Shaping a minibinder for a TIGR03067 domain

Let's begin with the surface our binder covers: a hydrophobic patch of β-strands, rich in methionine and bordered by loops carrying charged and aromatic side chains. It belongs to a TIGR03067 domain-containing protein from Gemmataceae.

Here is the target: MIRAVMVALLALFASHGTAVRAADPAADEVKKLQGEWAATEVELNGKKMGKDDAKSMRFVFKDNELVARDTGKPGRERKKTFKLDPSKTPKEIDITSLDGQEKDKTAACIYKLDGDRLTICMPYFVEDASVRPKEFKVGAKDGLMLLTLERVKAK

And here is our starting binder, 66 residues long: SSDAAFYLLFILYFFPDYYDKLAGDDEAREFIEFMANNPDEREELLEDLNDMEKKLLEKLIKEYEQ

Every structure and outcome I describe is computed rather than measured, and judged at the predicted interface. The binder lays its first helix across the patch, while its fourth and fifth helices meet the loops. Each round makes swaps in the best design so far, which I call the reference.

Round 1. When you put F15P+D17S into the binder, predicted affinity falls. In the reference, Phe15 rests against target Met57, Ala68 and Arg76, among others, and Asp17 forms a salt bridge with target Arg78. Proline removes the aromatic ring and serine the charge, plausibly costing both interactions. The variant has no reliable pose, so here, as in similar cases, we can only infer from the old contacts.

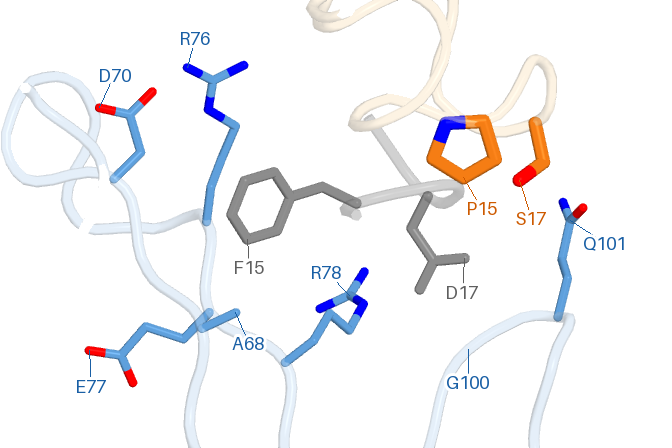
F15P+D17S laid onto the earlier pose, with old side chains gray, new ones orange, and target residues, including Ala68, Arg76 and Arg78, blue. Throughout, dashed lines are the polar contacts of just the one model drawn; the text goes by what most predictions agree on, which may be fewer bonds.

Round 2. Y13F+F15Y, compared with the reference, produces looser predicted binding. Binder position 13, against target Met122, Tyr124 and Phe125, loses a hydroxyl, while position 15 gains one. The new hydroxyl may fit poorly among its close neighbors, but the pose is uncertain.

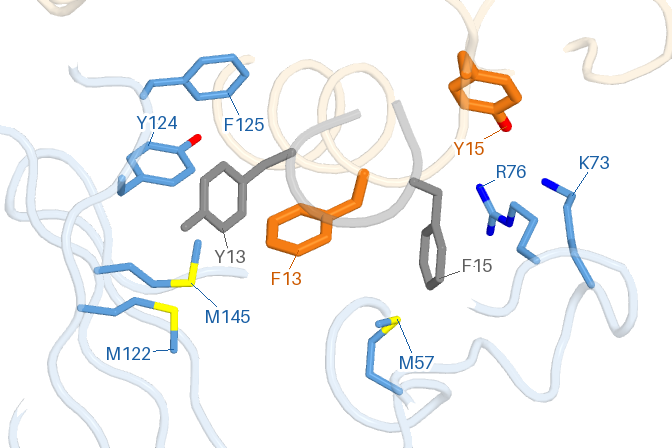
Y13F+F15Y laid onto the earlier pose, near target Met57, Arg76 and Tyr124.

Round 3. We examine binding for I11V+F14V, and the computed result is a loss. Binder Ile11 touches target Met57, and Phe14 reaches target Phe59, Ala68 and Met145 on the strands. The shorter valines probably leave this patch underfilled, and no dependable pose emerges.

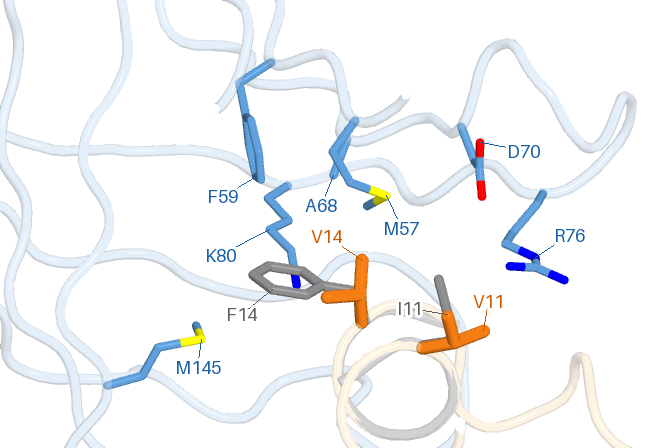
I11V+F14V with target Met57, Phe59, Ala68 and Met145.

Round 4. In the F6S+D48Q variant, the modelled interaction is greatly weakened. Binder Phe6 covers target Leu44, Asn45 and Lys47, and Asp48, in helix 4, pairs with that same lysine. The variant's placement is unclear, but losing a ring and a charge together could release this edge.

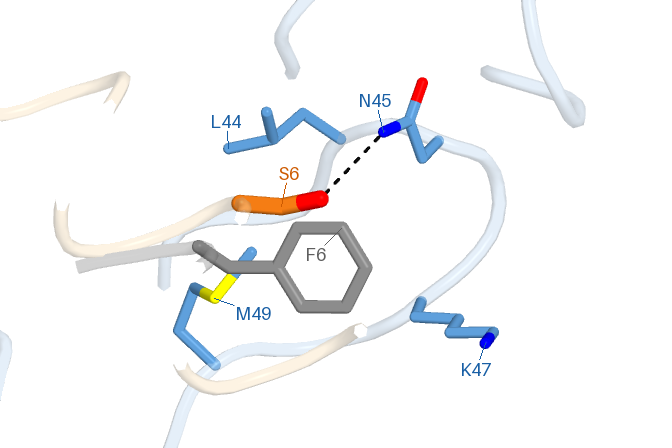
F6S beside target Leu44, Asn45 and Lys47.

Round 5. Y7R+Y13L+F15R in the binder: likely a poorer binder than the reference, by prediction. Three aromatic rings leave helix 1, including Tyr7, which lies against target Met49 and Asp53. An arginine at position 15 might also be repelled by target Arg76 and Arg78, though we have no firm pose to check.

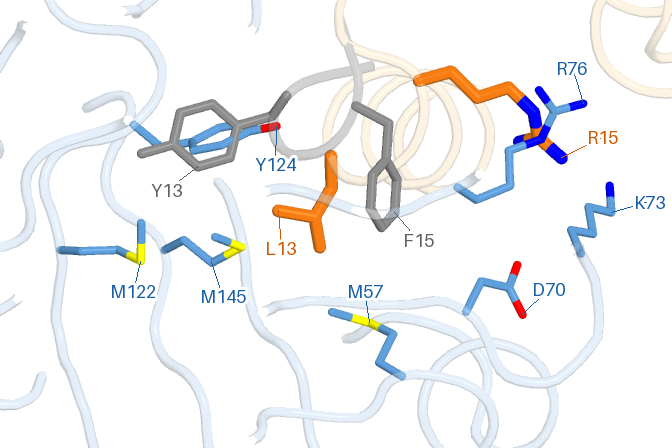
Y13L+F15R with target Asp70, Arg76 and Tyr124.

Round 6. The F14L+E53W+L56P form is predicted to grip the target far less tightly, and it cannot be placed with confidence. Leucine offers the strands less surface than Phe14. In helix 5, the swaps remove Glu53, which hydrogen-bonds to target Tyr124, and Leu56, which touches target Phe125. Proline may distort that helix too.

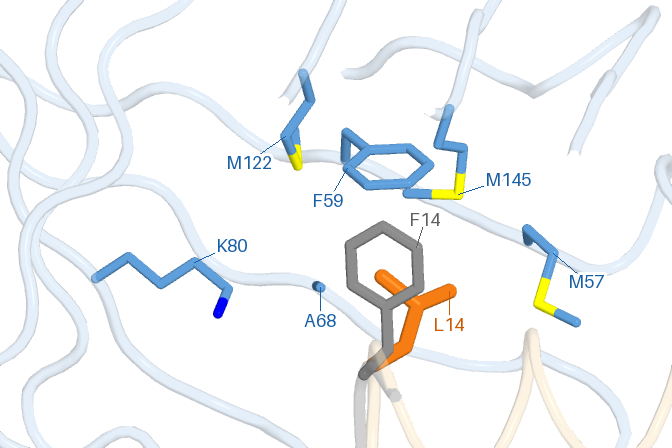
F14L among target Phe59, Ala68, Met122 and Met145.

Round 7. When you put Y7I+D48F into the binder, expected affinity falls sharply. Isoleucine replaces the ring beside target Met49, and phenylalanine cannot keep the salt bridge to target Lys47. Either could matter, and the unresolved pose doesn't tell us which.

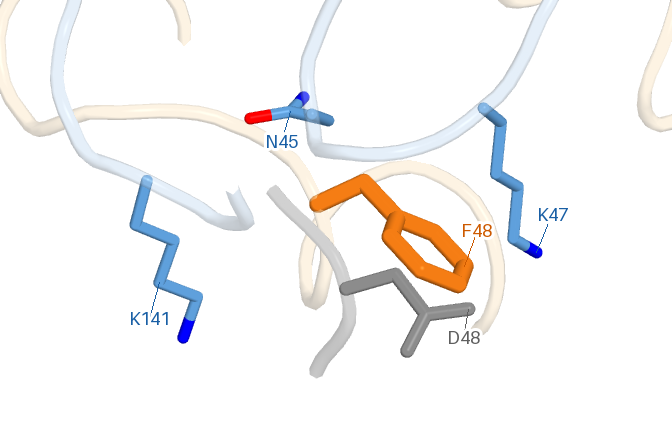
D48F near target Asn45, Lys47 and Lys141.

Round 8. Y7F+F15Y produces much looser computed binding than the reference. Binder position 7, beside target Asp53, loses its hydroxyl, and position 15 again gains one near target Asp70 and Arg76. There is no trustworthy pose, and the old contacts don't explain so large a drop.

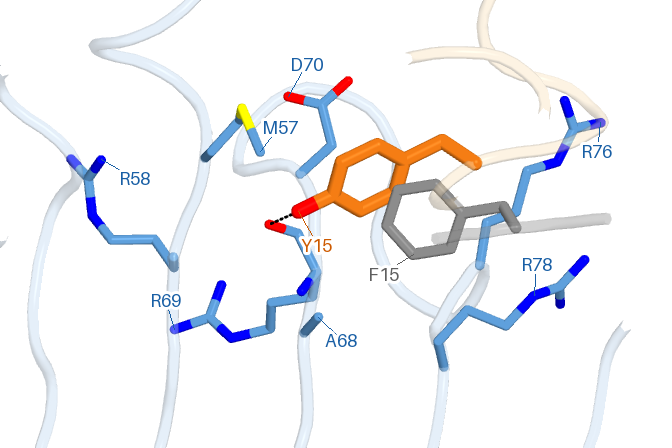
F15Y with target Met57, Asp70, Arg76 and Arg78.

Round 9. For Y13L+F15M+Y18K, the predicted result is rough parity, and we keep the reference. The binder shifts: Leu13 meets target Met57, Tyr124 and Met145, and both Leu13 and Met15 make backbone hydrogen bonds to target Arg78. Lys18 gives up the tyrosine's contact with target Arg76. Gains and losses seem to cancel.

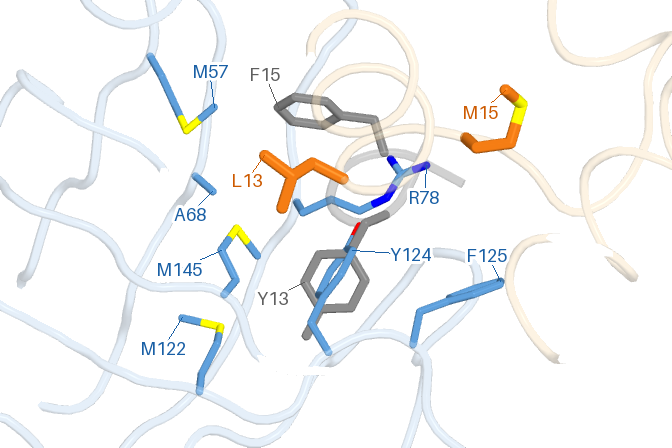
Y13L+F15M with target Met57, Arg78, Tyr124 and Met145.

Round 10. In the A4L+L9F+Y13L variant, the predicted interaction is weakened, and the pose is doubtful. Binder Ala4 has no lasting contact, while Leu9 leans on target Phe125, where a bulkier ring might crowd. Leu13 is tolerated in round 9, so its company probably matters.

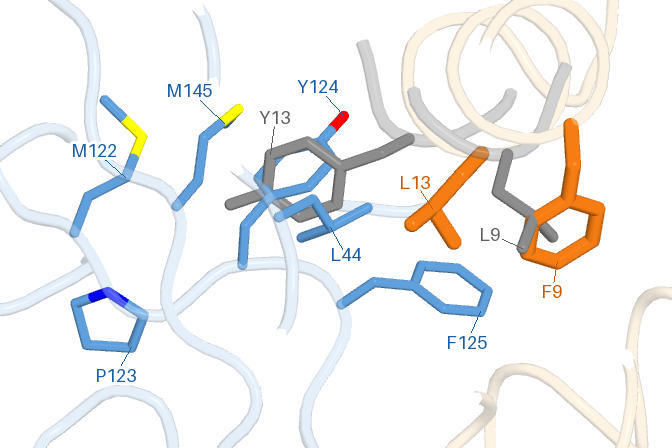
L9F+Y13L near target Leu44, Tyr124 and Phe125.

Round 11. F10L+Y13F+F14W: likely a poorer binder than the reference, the prediction says. Binder Phe10 nestles among target Val42, Met49, Met57 and Met145, and leucine may fill that space less well. With two neighboring rings also changed and no settled pose, we cannot assign blame.

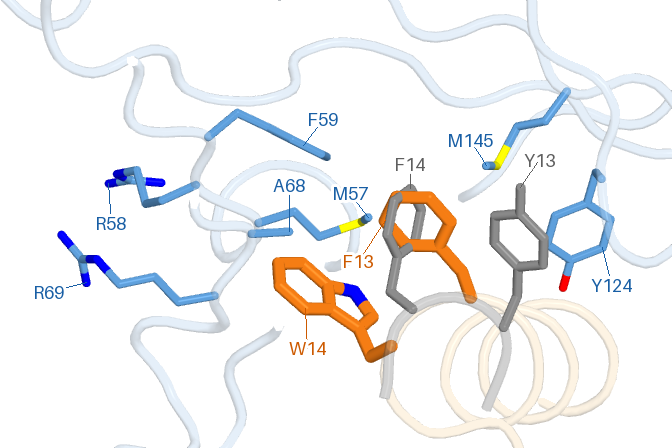
Y13F+F14W with target Met57, Phe59, Ala68 and Tyr124.

Round 12. The Y13F+F14W+E47K form is predicted to grip far more tightly, and it becomes the reference. Phe13 keeps the tyrosine's partners and adds target Met145, while the larger Trp14 adds target Met57. Binder Lys47 retains a backbone hydrogen bond to target Lys141. Fuller hydrophobic coverage is a plausible explanation. Round 11 shares both aromatic swaps, so the difference lies in keeping Phe10, adding E47K, or both.

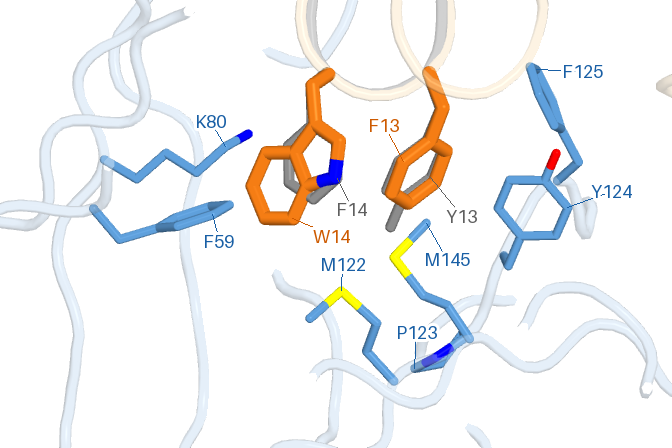
Y13F+F14W with target Phe59, Met122, Tyr124 and Met145.

Round 13. When you put F6M+L9G into this reference, predicted affinity rises, and we carry both forward. Flexible Met6 keeps target Lys47 and trades Leu44 for Lys48 and Met49. Gly9, like the leucine it replaces, only grazes the target. The binder repositions, bringing Ser2 to target Lys47, Leu12 to target Phe125 and Phe13 to target Met57. Less bulk may let the helix settle differently.

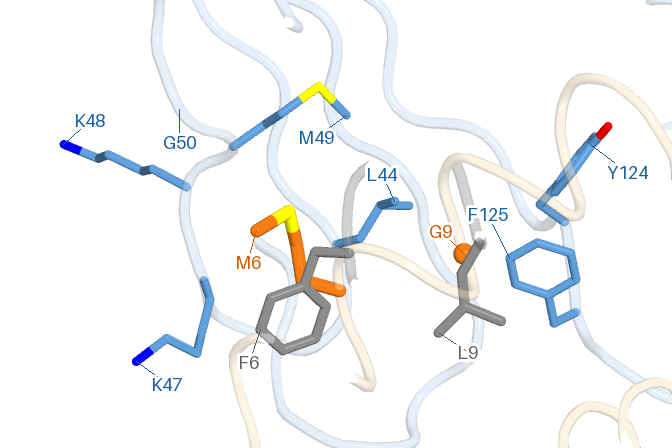
F6M+L9G near target Leu44, Lys47, Met49 and Phe125.

Round 14. S2A+F15Y+E53D produces tighter modelled binding, giving us a new reference. Ala2 stays against target Lys47. The shorter binder Asp53 hydrogen-bonds to target Tyr124 instead of Asn45, and Tyr15 touches target Gly75 as well as Arg76. Position 15 is less enclosed than in rounds 2 and 8, perhaps leaving room for the hydroxyl, though no swap is isolated here.

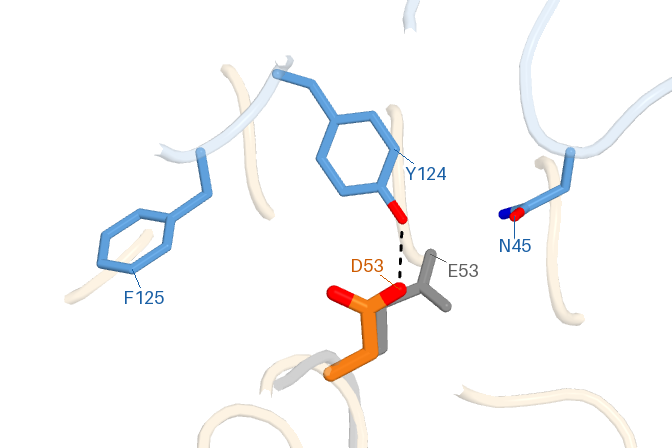
E53D with target Asn45, Tyr124 and Phe125.

Round 15. We examine D17E+D48I, and the result is a large loss in predicted binding, with no clear pose. By now binder Asp17 sits against target Gln101, and Asp48 merely brushes target Lys141. Those light contacts don't explain why lengthening one acid and making the other hydrophobic costs so much.

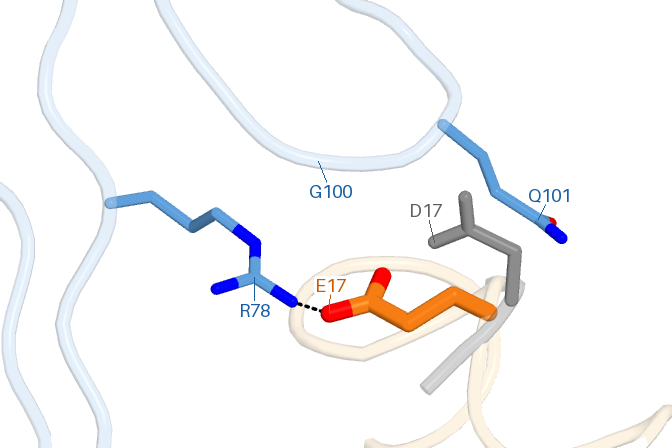
D17E beside target Arg78, Gly100 and Gln101.

Round 16. In the L12Y+Y18K+N50Y variant, the computed interaction is much weaker. Binder Leu12 lies against target Tyr124, while loop residues Tyr18 and Asn50 hydrogen-bond to the target backbone at Gly100 and Lys141, respectively. The swaps could break those bonds and crowd the rim, but the new arrangement is uncertain.

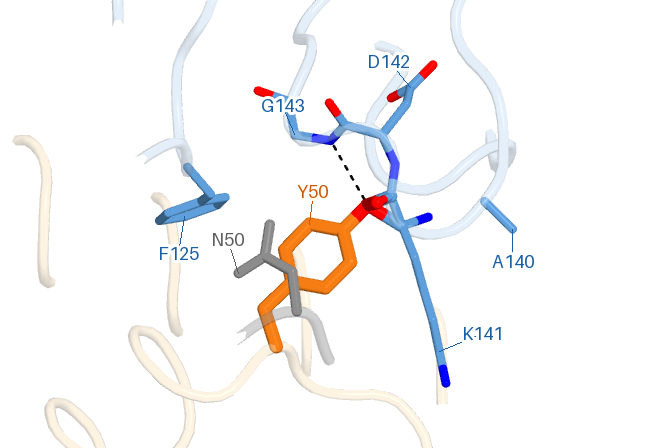
N50Y near target Phe125, Lys141 and Asp142.

Round 17. A5T+L12W+W14E: expected to be a far poorer binder than the reference. Binder Trp14 spans target Met57, Ala68, Arg69 and Arg76 through Arg78, and burying a carboxylate in its place is probably costly. The other swaps add bulk beside target Asn45 and Tyr124 and may contribute. No convincing pose appears.

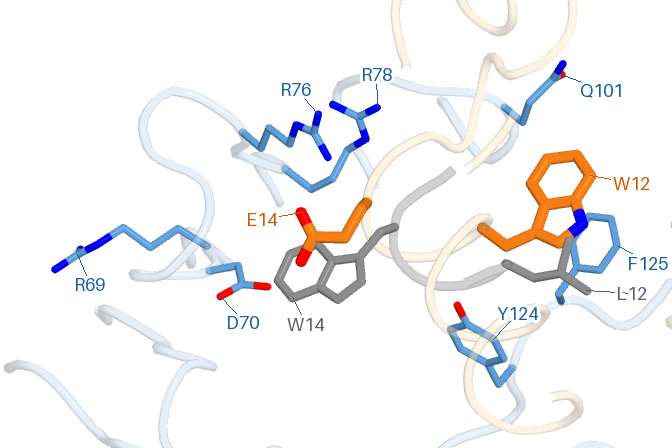
L12W+W14E with target Arg69, Arg76, Arg78 and Tyr124.

Round 18. The P16G+E63G form grips more tightly in the prediction, and it takes over as the reference. Pro16, just past helix 1, presses on target Arg78 and Phe125, whereas Gly16 only skims Gln101 and Phe125. Position 63 has no stable contact either way. Binder Phe10 gains target Leu44, Phe13 gains target Met122, and Asp17 gains a backbone hydrogen bond to target Gln101, although Tyr15 loses its contacts. A more flexible loop may help seat the helix.

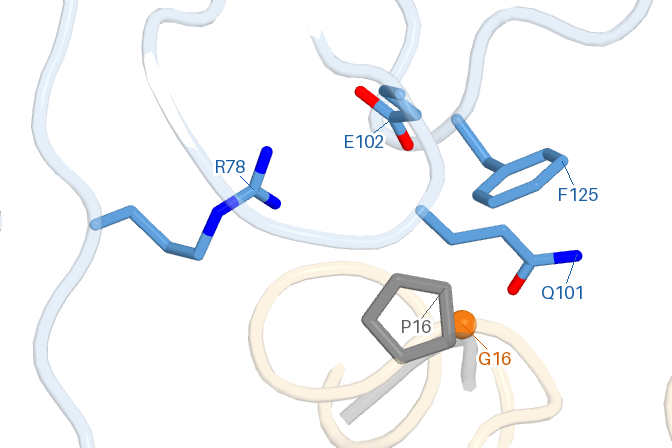
P16G near target Arg78, Gln101 and Phe125.

Round 19. When you put M6F+F13M+W14F into the binder, predicted affinity falls steeply, and the pose becomes unreliable. Position 13 loses its ring against target Phe59, Met122 and Met145, position 14 shrinks beside target Met57, and position 6 stiffens beside target Leu44. The original phenylalanines at 6 and 14 may no longer suit the shifted helix.

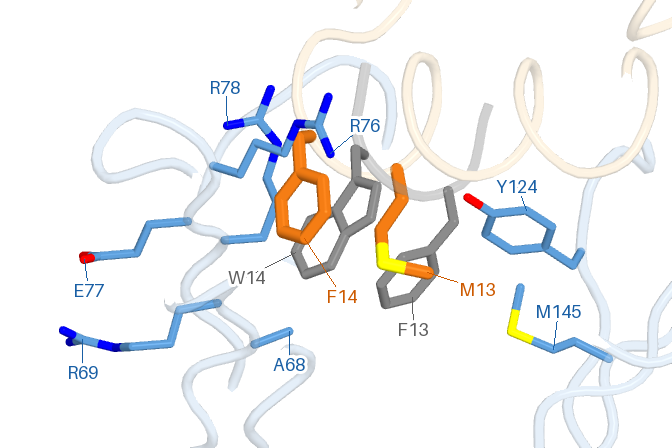
F13M+W14F with target Ala68, Arg76, Tyr124 and Met145.

Our best design is therefore the one from round 18, carrying S2A+F6M+L9G+Y13F+F14W+F15Y+P16G+E47K+E53D+E63G. Its interface is confidently modelled, and its predicted binding is far better than at the start.

Here is its sequence: SADAAMYLGFILFWYGDYYDKLAGDDEAREFIEFMANNPDEREELLKDLNDMDKKLLEKLIKGYEQ

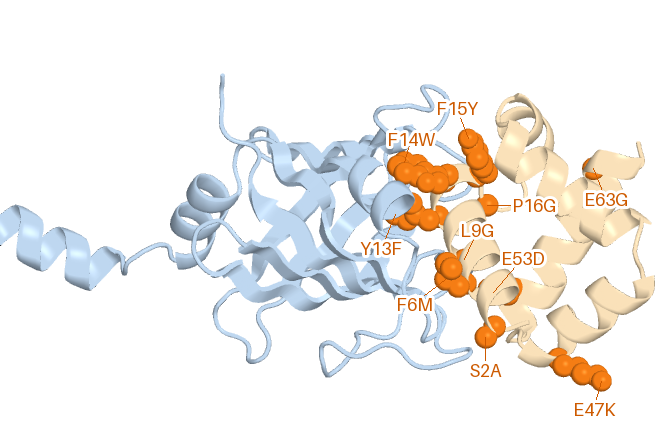
The whole final complex, with the target pale blue, the binder pale orange, and side chains that differ from the start as orange spheres.

So what does this target want? The predictions favor a helix presenting large hydrophobic side chains to the strands: Phe10, Phe13 and Trp14 around target Met57, with flexible Met6 beside target Leu44 and Met49. Glycines at binder positions 9 and 16 accompany gains, perhaps by letting that helix settle.

Around the rim, the favored design uses short polar side chains: Asp17 to target Gln101, Asn50 to target Lys141, and Asp53 to target Tyr124. Binder acids meet target Lys47, Lys73 and Arg76, while binder Met52 and Leu56 cover target Phe125.

The predictions disfavor variants that shrink or charge position 14, replace Asp48, enlarge Leu12, or put proline in a contacting helix, and what suits position 15 appears to depend on the pose. Since every round combines swaps, treat these as preferences of combinations rather than proof about any single residue.